The starting design was an antibody Fv set against a bacterial Fis family transcriptional regulator, with both its heavy chain (HC) and its light chain (LC) touching a largely helical patch. All structures and binding effects here are model predictions, not experimental findings.

Target: MEQNISVNYPESLASSLKMNSSEFSNEMKNISLVKLYEIGRISSTLASKVLKITRLDFLDLLQKYKVSYFANGLESELENDFANA

Starting design: VH: DVQLQESGPSLVKPSQTLSLTCSVTGDSVSSGFWSWIRKFPGNRLEYMGYVDEDGNTFYNPSLKSRISITRDTSKNQYYLDLNSVTTEDTATYYCANLLKYYWGQGTLVTVSA VL: DIVLTQSPATLSVTPGNSVSLSCRASQSLIFGVHWYQQKSHESPRLLIKFADIRVSGIPSRFSGSGSGTDFTLSINSVETEDFGMYFCQQRFSDHWTFGGGTKLEIK

A model of the two together, with the target as the first chain:
């Protein structure tokens, strides 16, 4: 049986971001899993299982947090400099 | 340019297997996520499933006993097999990559006796 | 199952006017909805993802908003190429579903 971990935040923080408690909790969960993925501490498979979404959806979600996806055989085409033109 | 093209029979009899091919050019089916979606008469869309870069699949639970999505990386193709079809499976079938937002043009499959 | 109810089913508009299309979910959607356009004889095109993120290359007259169960696609100053079907989709449950669509047509 898996145990859950809770983290407390002041409700005033959520209010300042114009989020209710549920929206805030979900956003913190998303941000933390996306960041752990970005720094290589968890796989996209594990992150998606924790969020209870497909791996495709997790990888698509990375754009919301400006994190790049690297598939097998793909390099980061997002490093192309066209944004500086 | 990336192009996805559906091919297969336009007419299938009830109880048979509907088999479609998506041919991909300009990208490799060995990476990314490769999906099938269908549009019924009356404009209702249904997501059917995908196969990913590792060969793992995700299927819509309403189809899970009848659907198979596979790929052949040497031909750069992926496939839909839908078993035991009925007239309610009549639809336009699309292949798509939903991570990169590429779609085929769609192929109408009619299931009729 | 999560049901997405789009309203109205048909929306008639004169080009140049602005419209809003509604998508209501049967339960709260943490990740919002995605919005697709499908013109006659074309495949669907993704416009907006995660409720309010416009996809690169989509004109700025399209915008999305909403949270929880209520989502809106807005089109400011509708152009003639905008007529067609619009679908909302949710993808962040184990049952990916589309709404029934709204037909945008010329008045």
């Amino acid at each position: 049986m898996e145990q859950n971990i809770s983290v407390n935040y002041p409700e005033s923080l959520a209010s300042s971001l114009k989020m209710n408690s549920s929206e805030f909790s979900n956003e913190m969960k998303n941000i933390s899993l996306v960041k752990l993925y970005e720094i290589g501490r968890i796989s996209s498979t594990l992150a998606s299982k924790v969020l209870k979404i497909t791996r495709l959806d997790f990888l698509d979600l990375l754009q919301k947090y400006k994190v790049s996806y690297f598939a097998n055989g793909l390099e980061s085409e997002l490093e192309n400099d066209f944004a500086n033109a | 340019d990336v192009q996805l093209q559906e091919s297969g029979p336009s007419l299938v009899k009830p109880s048979q297997t509907l088999s479609l091919t998506c041919s991909v050019t300009g990208d490799s089916v060995s990476s990314g996520f490769w999906s099938w979606i269908r549009k019924f008469p009356g404009n209702r869309l249904e997501y059917m499933g995908y196969v990913d870069e590792d060969g793992n699949t995700f299927y819509n639970p309403s189809l899970k006993s009848r659907i198979s999505i596979t790929r052949d990386t040497s031909k750069n193709q992926y496939y839909l097999d839908l078993n035991s079809v009925t007239t309610e499976d009549t639809a336009t079938y699309y292949c798509a990559n939903l991570l990169k937002y590429y779609w085929g043009q769609g192929t109408l499959v009619t299931v009729s006796a | 199952d999560i049901v997405l109810t789009q309203s109205p089913a048909t929306l008639s508009v004169t080009p140049g006017n602005s419209v809003s299309l509604s998508c209501r979910a049967s339960q709260s959607l943490i990740f919002g909805v995605h919005w697709y356009q499908q013109k006659s004889h074309e495949s669907p095109r993704l416009l907006i993802k995660f409720a309010d993120i416009r996809v690169s290359g989509i004109p700025s007259r399209f915008s999305g908003s909403g949270s929880g169960t209520d989502f809106t696609l807005s089109i400011n100053s509708v152009e003639t190429e905008d007529f067609g079907m619009y679908f909302c989709q949710q993808r962040f449950s184990d049952h990916w579903t589309f709404g029934g669509g709204t037909k945008l047509e010329i008045k």

Numbering runs sequentially along each chain rather than by an antibody scheme, and residues without an HC or LC label are the target's. The heavy chain gathered around T54, R55, L56 and L59, with HC D52 and HC E53 forming salt bridges to R55. The light chain covered I53 and L61 with aromatic rings and met D57 and D60 with basic side chains. Each trial was built on the parent, the best design up to that point, and compared with it.

The first trial combined HC F33→L and HC D54→G. HC F33, in CDR-H1, lay against R55, L56 and L59, while HC D54, in CDR-H2, only grazed R55. Computed binding went down. The variant could not be placed reliably, so its contacts are unknown, but leucine may cover that surface less well than a flat ring.

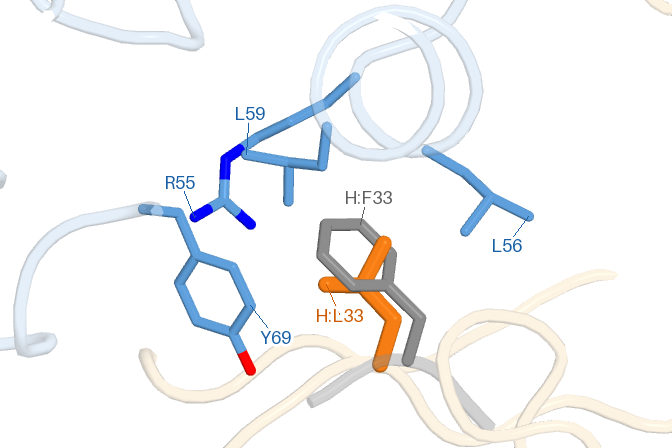
HC F33→L beside R55, L56, L59 and Y69, with the old side chain gray, the new one orange and target residues blue. Only one of the repeated predictions is pictured each time, with dashes for its possible hydrogen bonds; some don't hold up in repeat predictions, and the text doesn't count them.

Next came HC L98→W in CDR-H3 and LC F92→R in CDR-L3, replacing residues that rested on L56 and I53, respectively. The pair was predicted to destabilize the complex. No dependable pose emerged; tryptophan may have crowded L56, or arginine may have suited the nonpolar I53 poorly.

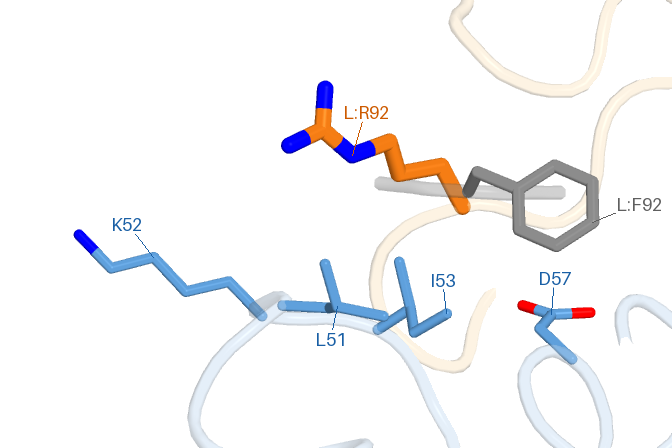
LC F92→R, overlaid on the parent's pose, with L51, K52, I53 and D57.

Trial 3 made HC F33→S together with HC Y50→H, a CDR-H2 position that had touched T54 and L56. Affinity was expected to fall, and the binding geometry was left uncertain. Both changes put smaller, more polar groups beside L56, plausibly weakening its hydrophobic cover.

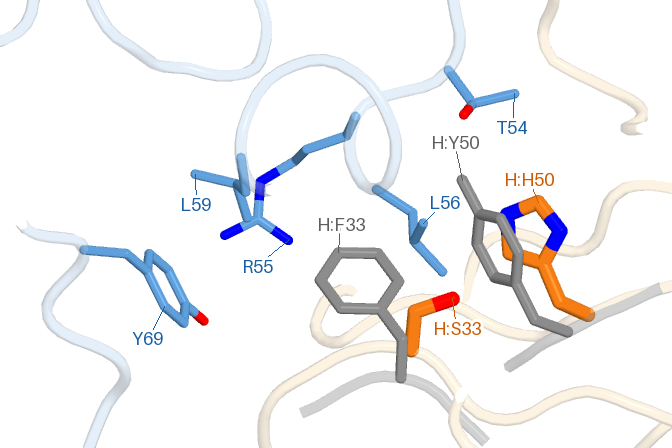
HC F33→S and HC Y50→H, overlaid on the parent's pose, with T54, R55, L56, L59 and Y69.

Trial 4 introduced two aspartates, HC Y101→D and LC F31→D. The tyrosine, in CDR-H3, had hydrogen-bonded to D60, and the phenylalanine, in CDR-L1, had leaned on I53 and L61. Computed binding dropped. There was no trustworthy structure to inspect, though replacing a hydrogen-bond donor with a carboxylate near D60 could cause repulsion.

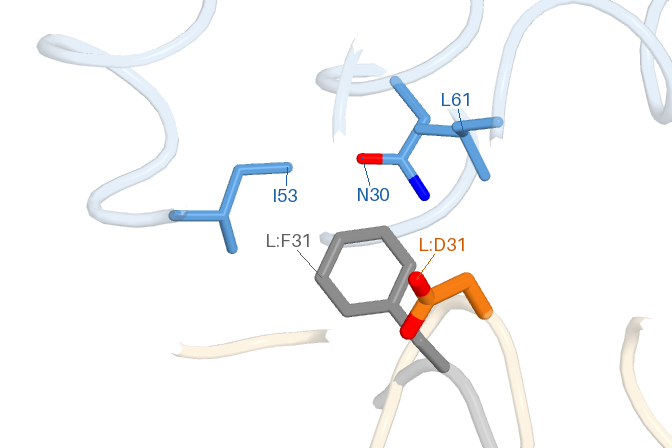
LC F31→D, overlaid on the parent's pose, with N30, I53 and L61.

In trial 5, HC F33→A trimmed the ring over R55, L56 and L59 to a methyl group, and HC F58→Y added a hydroxyl to the CDR-H2 ring against T54. This was predicted to destabilize the complex. The pose was unresolved; a gap left by alanine is one possible cause.

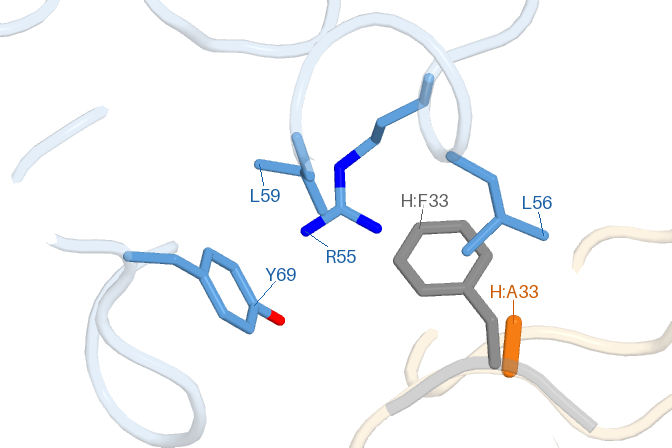
HC F33→A with R55, L56, L59 and Y69.

Trial 6 paired HC L99→M with LC W96→N. The CDR-H3 leucine had contacted L59, D60 and Y69, and the CDR-L3 tryptophan T54 and L56. The changes were expected to reduce affinity. No reliable placement was found, but asparagine may have surrendered the tryptophan's packing without offering anything in exchange.

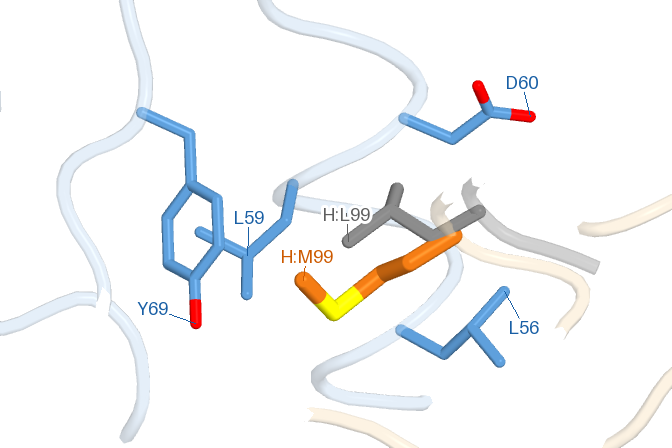
HC L99→M, overlaid on the parent's pose, with L56, L59, D60 and Y69.

Trial 7 brought together HC Y101→G, LC I30→K, LC F31→D and LC S93→G. The first three had touched, in order, D60, N26 and the I53–L61 surface, whereas LC S93 had no lasting contact. Computed binding went down, again without a clear pose. Glycine cannot keep the tyrosine's hydrogen bond, but the loss cannot be assigned to any one change.

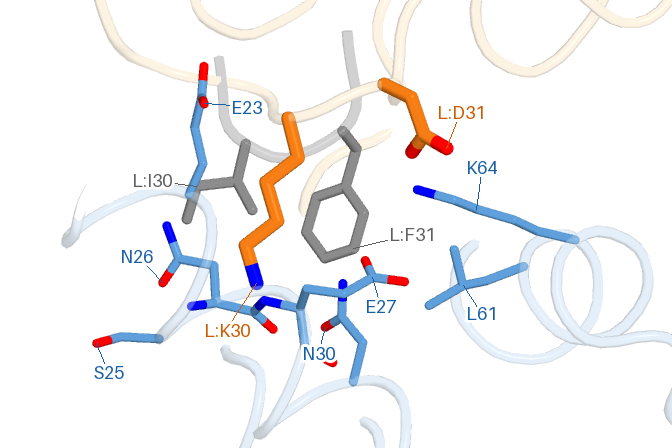
LC F31→D and LC I30→K, overlaid on the parent's pose, with E23, S25, N26, E27, N30, L61 and K64.

Trial 8 combined LC F31→D with three CDR-L3 changes, LC S93→V, LC H95→G and LC W96→R. The outgoing phenylalanine had covered I53 and L61 and the tryptophan T54 and L56; the serine and histidine had no steady partners. The set was predicted to stabilize the complex and became the parent.

LC R96 formed salt bridges with D57 and D60. LC D31 paired with K64 and hydrogen-bonded to N30, although it sat near the like-charged E27. LC V93 rested on K52 and made a backbone-to-backbone hydrogen bond with it, while LC G95 just brushed T54. Elsewhere, LC H34 gained a hydrogen bond to D60, HC Y50 gained one to the R55 backbone, and LC F50 reached K64, while LC R91 lost its bridge to D60. Better charge matching probably outweighed the lost aromatic packing. No single change can take the credit, and LC F31→D had already appeared in two unfavorable combinations, which shows how much an outcome depends on the accompanying changes.

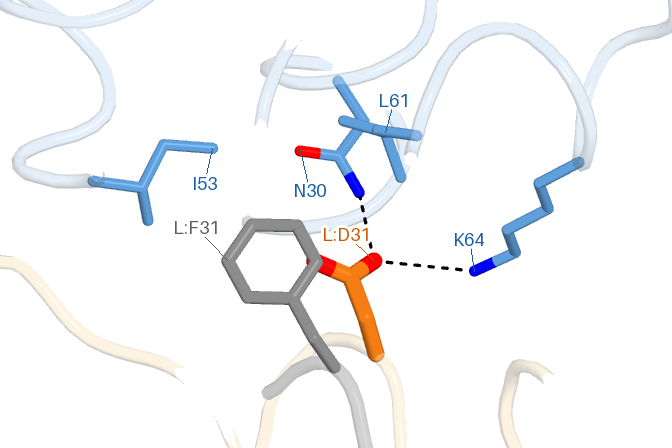
LC F31→D with N30, I53, L61 and K64.

Trial 9 tested HC D52→Q and LC K49→R. The CDR-H2 aspartate had formed a salt bridge with R55, and the framework lysine had bridged to D60 and hydrogen-bonded to Q63. Expected affinity declined. HC Q52 scarcely reached R55, and LC R49 kept the bond to Q63 but not the bridge. LC R91 regained its pairing with D60, but the new hydrogen bonds from HC Y50 and LC H34 disappeared. Neutralizing a partner of R55 and disturbing the network around D60 are both plausible costs.

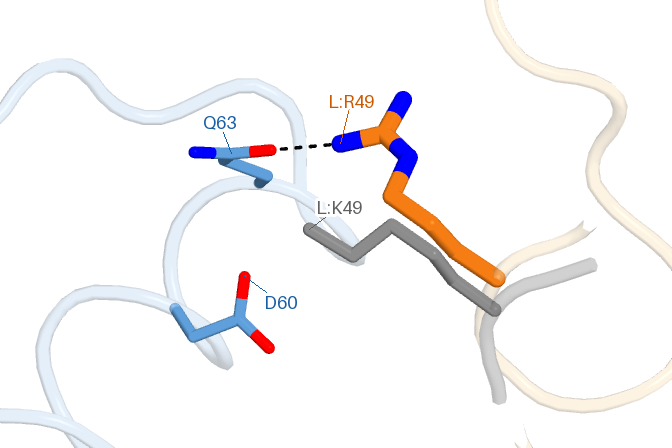
LC K49→R with D60 and Q63.

In trial 10, HC D54→R reversed a charge that by then had no steady contact, and LC F92→S removed a ring that only skimmed K52, I53 and D57. Computed binding went up, and both changes were carried forward. The contacts do not readily explain this: HC R54 lay near the like-charged R55, and LC S92 made only glancing contact. The benefit may have been indirect, since HC L99 gained a backbone hydrogen bond to Q63 and LC R96 settled against D57, although HC Y50 lost its hold on T54 and the R55 backbone.

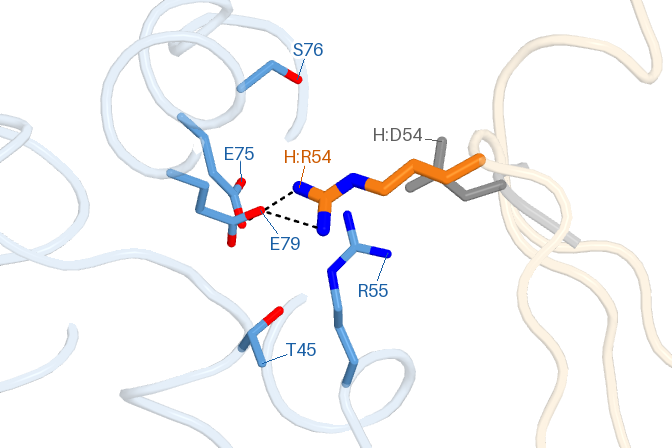
HC D54→R with T45, R55, E75, S76 and E79.

Trial 11 made HC L99→P and LC I53→T. The leucine now lay against L56, L59 and D60 as well as bonding to Q63, while the CDR-L2 isoleucine just grazed K64. Together they were predicted to destabilize the complex. HC P99 retained only L56, LC T53 had no stable contact, and LC H34 let go of D60. Proline has a compact ring and no backbone NH, so it probably could not reproduce the leucine's packing and backbone geometry.

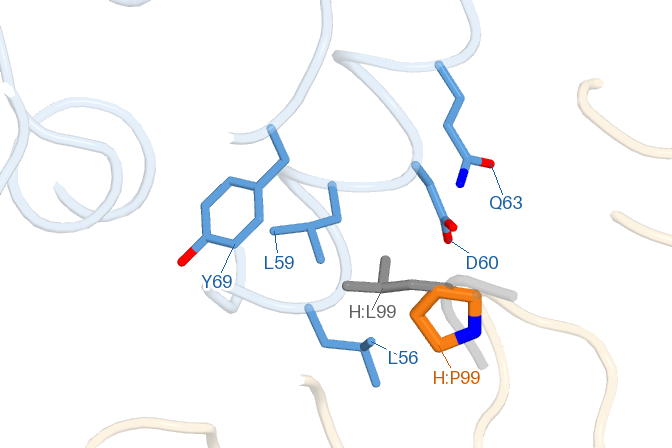
HC L99→P with L56, L59, D60, Q63 and Y69.

Trial 12 changed the same leucine with HC L99→Y and added LC S92→A, where the serine had lightly touched K52, I53 and T54. This was expected to reduce affinity. HC Y99 packed against L56, L59 and Y69 but gave up D60 and the bond to Q63. LC A92 stayed peripheral, and its neighbor LC V93 lost the backbone bond to K52. HC Y50 recovered its earlier contacts, apparently too little compensation. Leucine may fit here better than the methionine, proline or tyrosine tried, though none was tested alone.

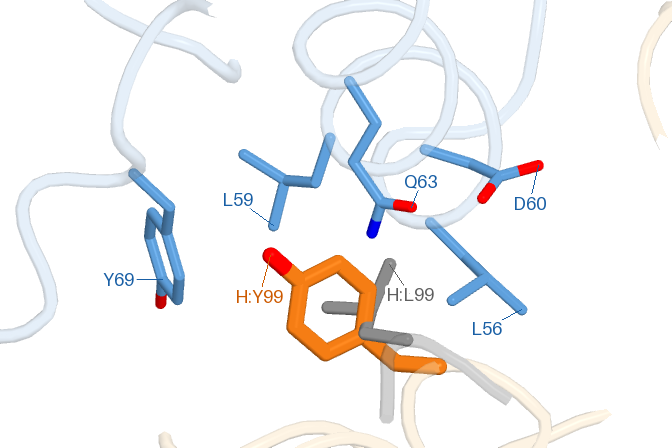
HC L99→Y with L56, L59, D60, Q63 and Y69.

Trial 13 altered CDR-L1 with LC I30→S and LC V33→P. The isoleucine had rested on N26, and the valine had no steady target contact. The variant was predicted to stabilize the complex and took over as parent. LC S30 made a backbone hydrogen bond with N26, while LC P33 stayed clear of the target. A small polar residue may suit this polar edge, or the proline may have stiffened the loop in a useful shape.

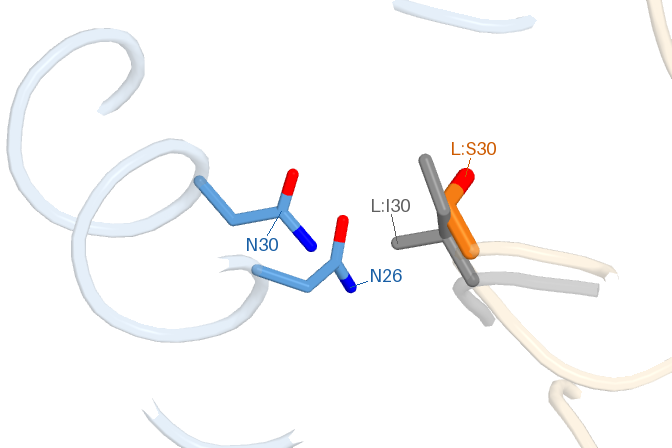
LC I30→S with N26 and N30.

Trial 14 tried HC F33→W and HC Y50→L. In this parent the phenylalanine contacted R55, L56, L59 and Y69, and the tyrosine L56. Computed binding fell sharply, and no credible pose was obtained. Enlarging one ring while removing the other may have spoiled the fit around L56.

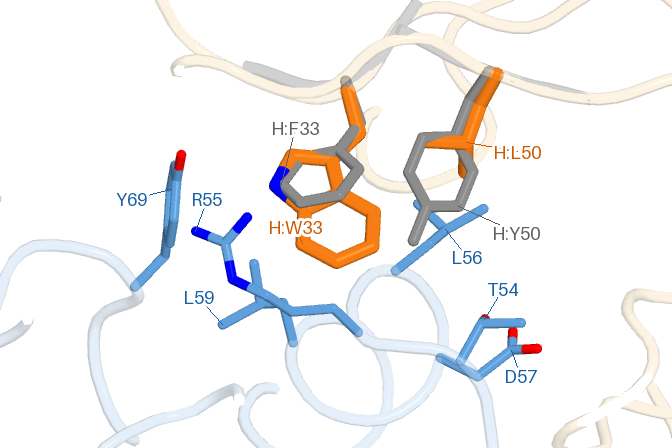
HC F33→W and HC Y50→L, overlaid on the parent's pose, with T54, R55, L56, D57, L59 and Y69.

Trial 15 placed HC F33→N at that same packing site, along with HC R54→G, where the arginine had no persistent partner. The pair was expected to reduce affinity greatly. The variant's position was uncertain, but a small polar amide would probably be a poor cover for L56 and L59.

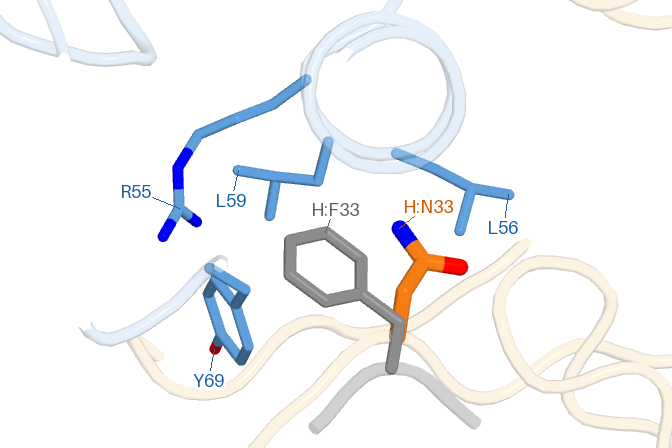
HC F33→N, overlaid on the parent's pose, with R55, L56, L59 and Y69.

The best design overall was the one from trial 13, with a confidently modelled interface and computed binding far above that of the start. It carried HC D54→R together with LC I30→S, LC F31→D, LC V33→P, LC F92→S, LC S93→V, LC H95→G and LC W96→R.

Final design: VH: DVQLQESGPSLVKPSQTLSLTCSVTGDSVSSGFWSWIRKFPGNRLEYMGYVDERGNTFYNPSLKSRISITRDTSKNQYYLDLNSVTTEDTATYYCANLLKYYWGQGTLVTVSA VL: DIVLTQSPATLSVTPGNSVSLSCRASQSLSDGPHWYQQKSHESPRLLIKFADIRVSGIPSRFSGSGSGTDFTLSINSVETEDFGMYFCQQRSVDGRTFGGGTKLEIK

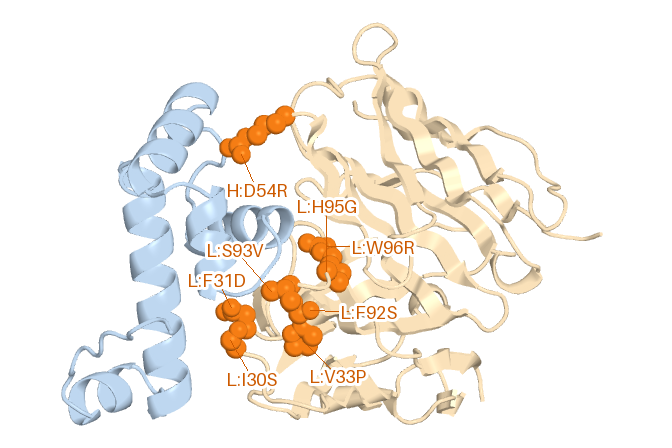
The whole final complex, with the target pale blue, the binder pale orange and side chains that differ from the start as orange spheres.

For this target, the predictions favor a hydrophobic center surrounded by matched charges. L56 and L59 were best covered by phenylalanine at HC 33 and leucine at HC 99, with HC Y50 beside L56, HC F58 on T54 and LC F50 on L61. R55 favored acidic partners, HC D52 and HC E53. The acidic D57 and D60 favored cations and hydrogen-bond donors: LC R96 for both, and LC K49, LC H34 and HC Y101 for D60. At the rim, the preferred design offered LC D31 to K64 and N30, and backbone hydrogen bonds to N26, K52 and Q63.

The predictions argue against replacing HC F33, HC Y50, HC L99 or HC Y101, and against removing the salt bridges to R55 and D60. Because changes were always made in groups, these warnings are inferences, best supported at HC F33, where every variant lowered computed binding whether the replacement was smaller, larger or more polar.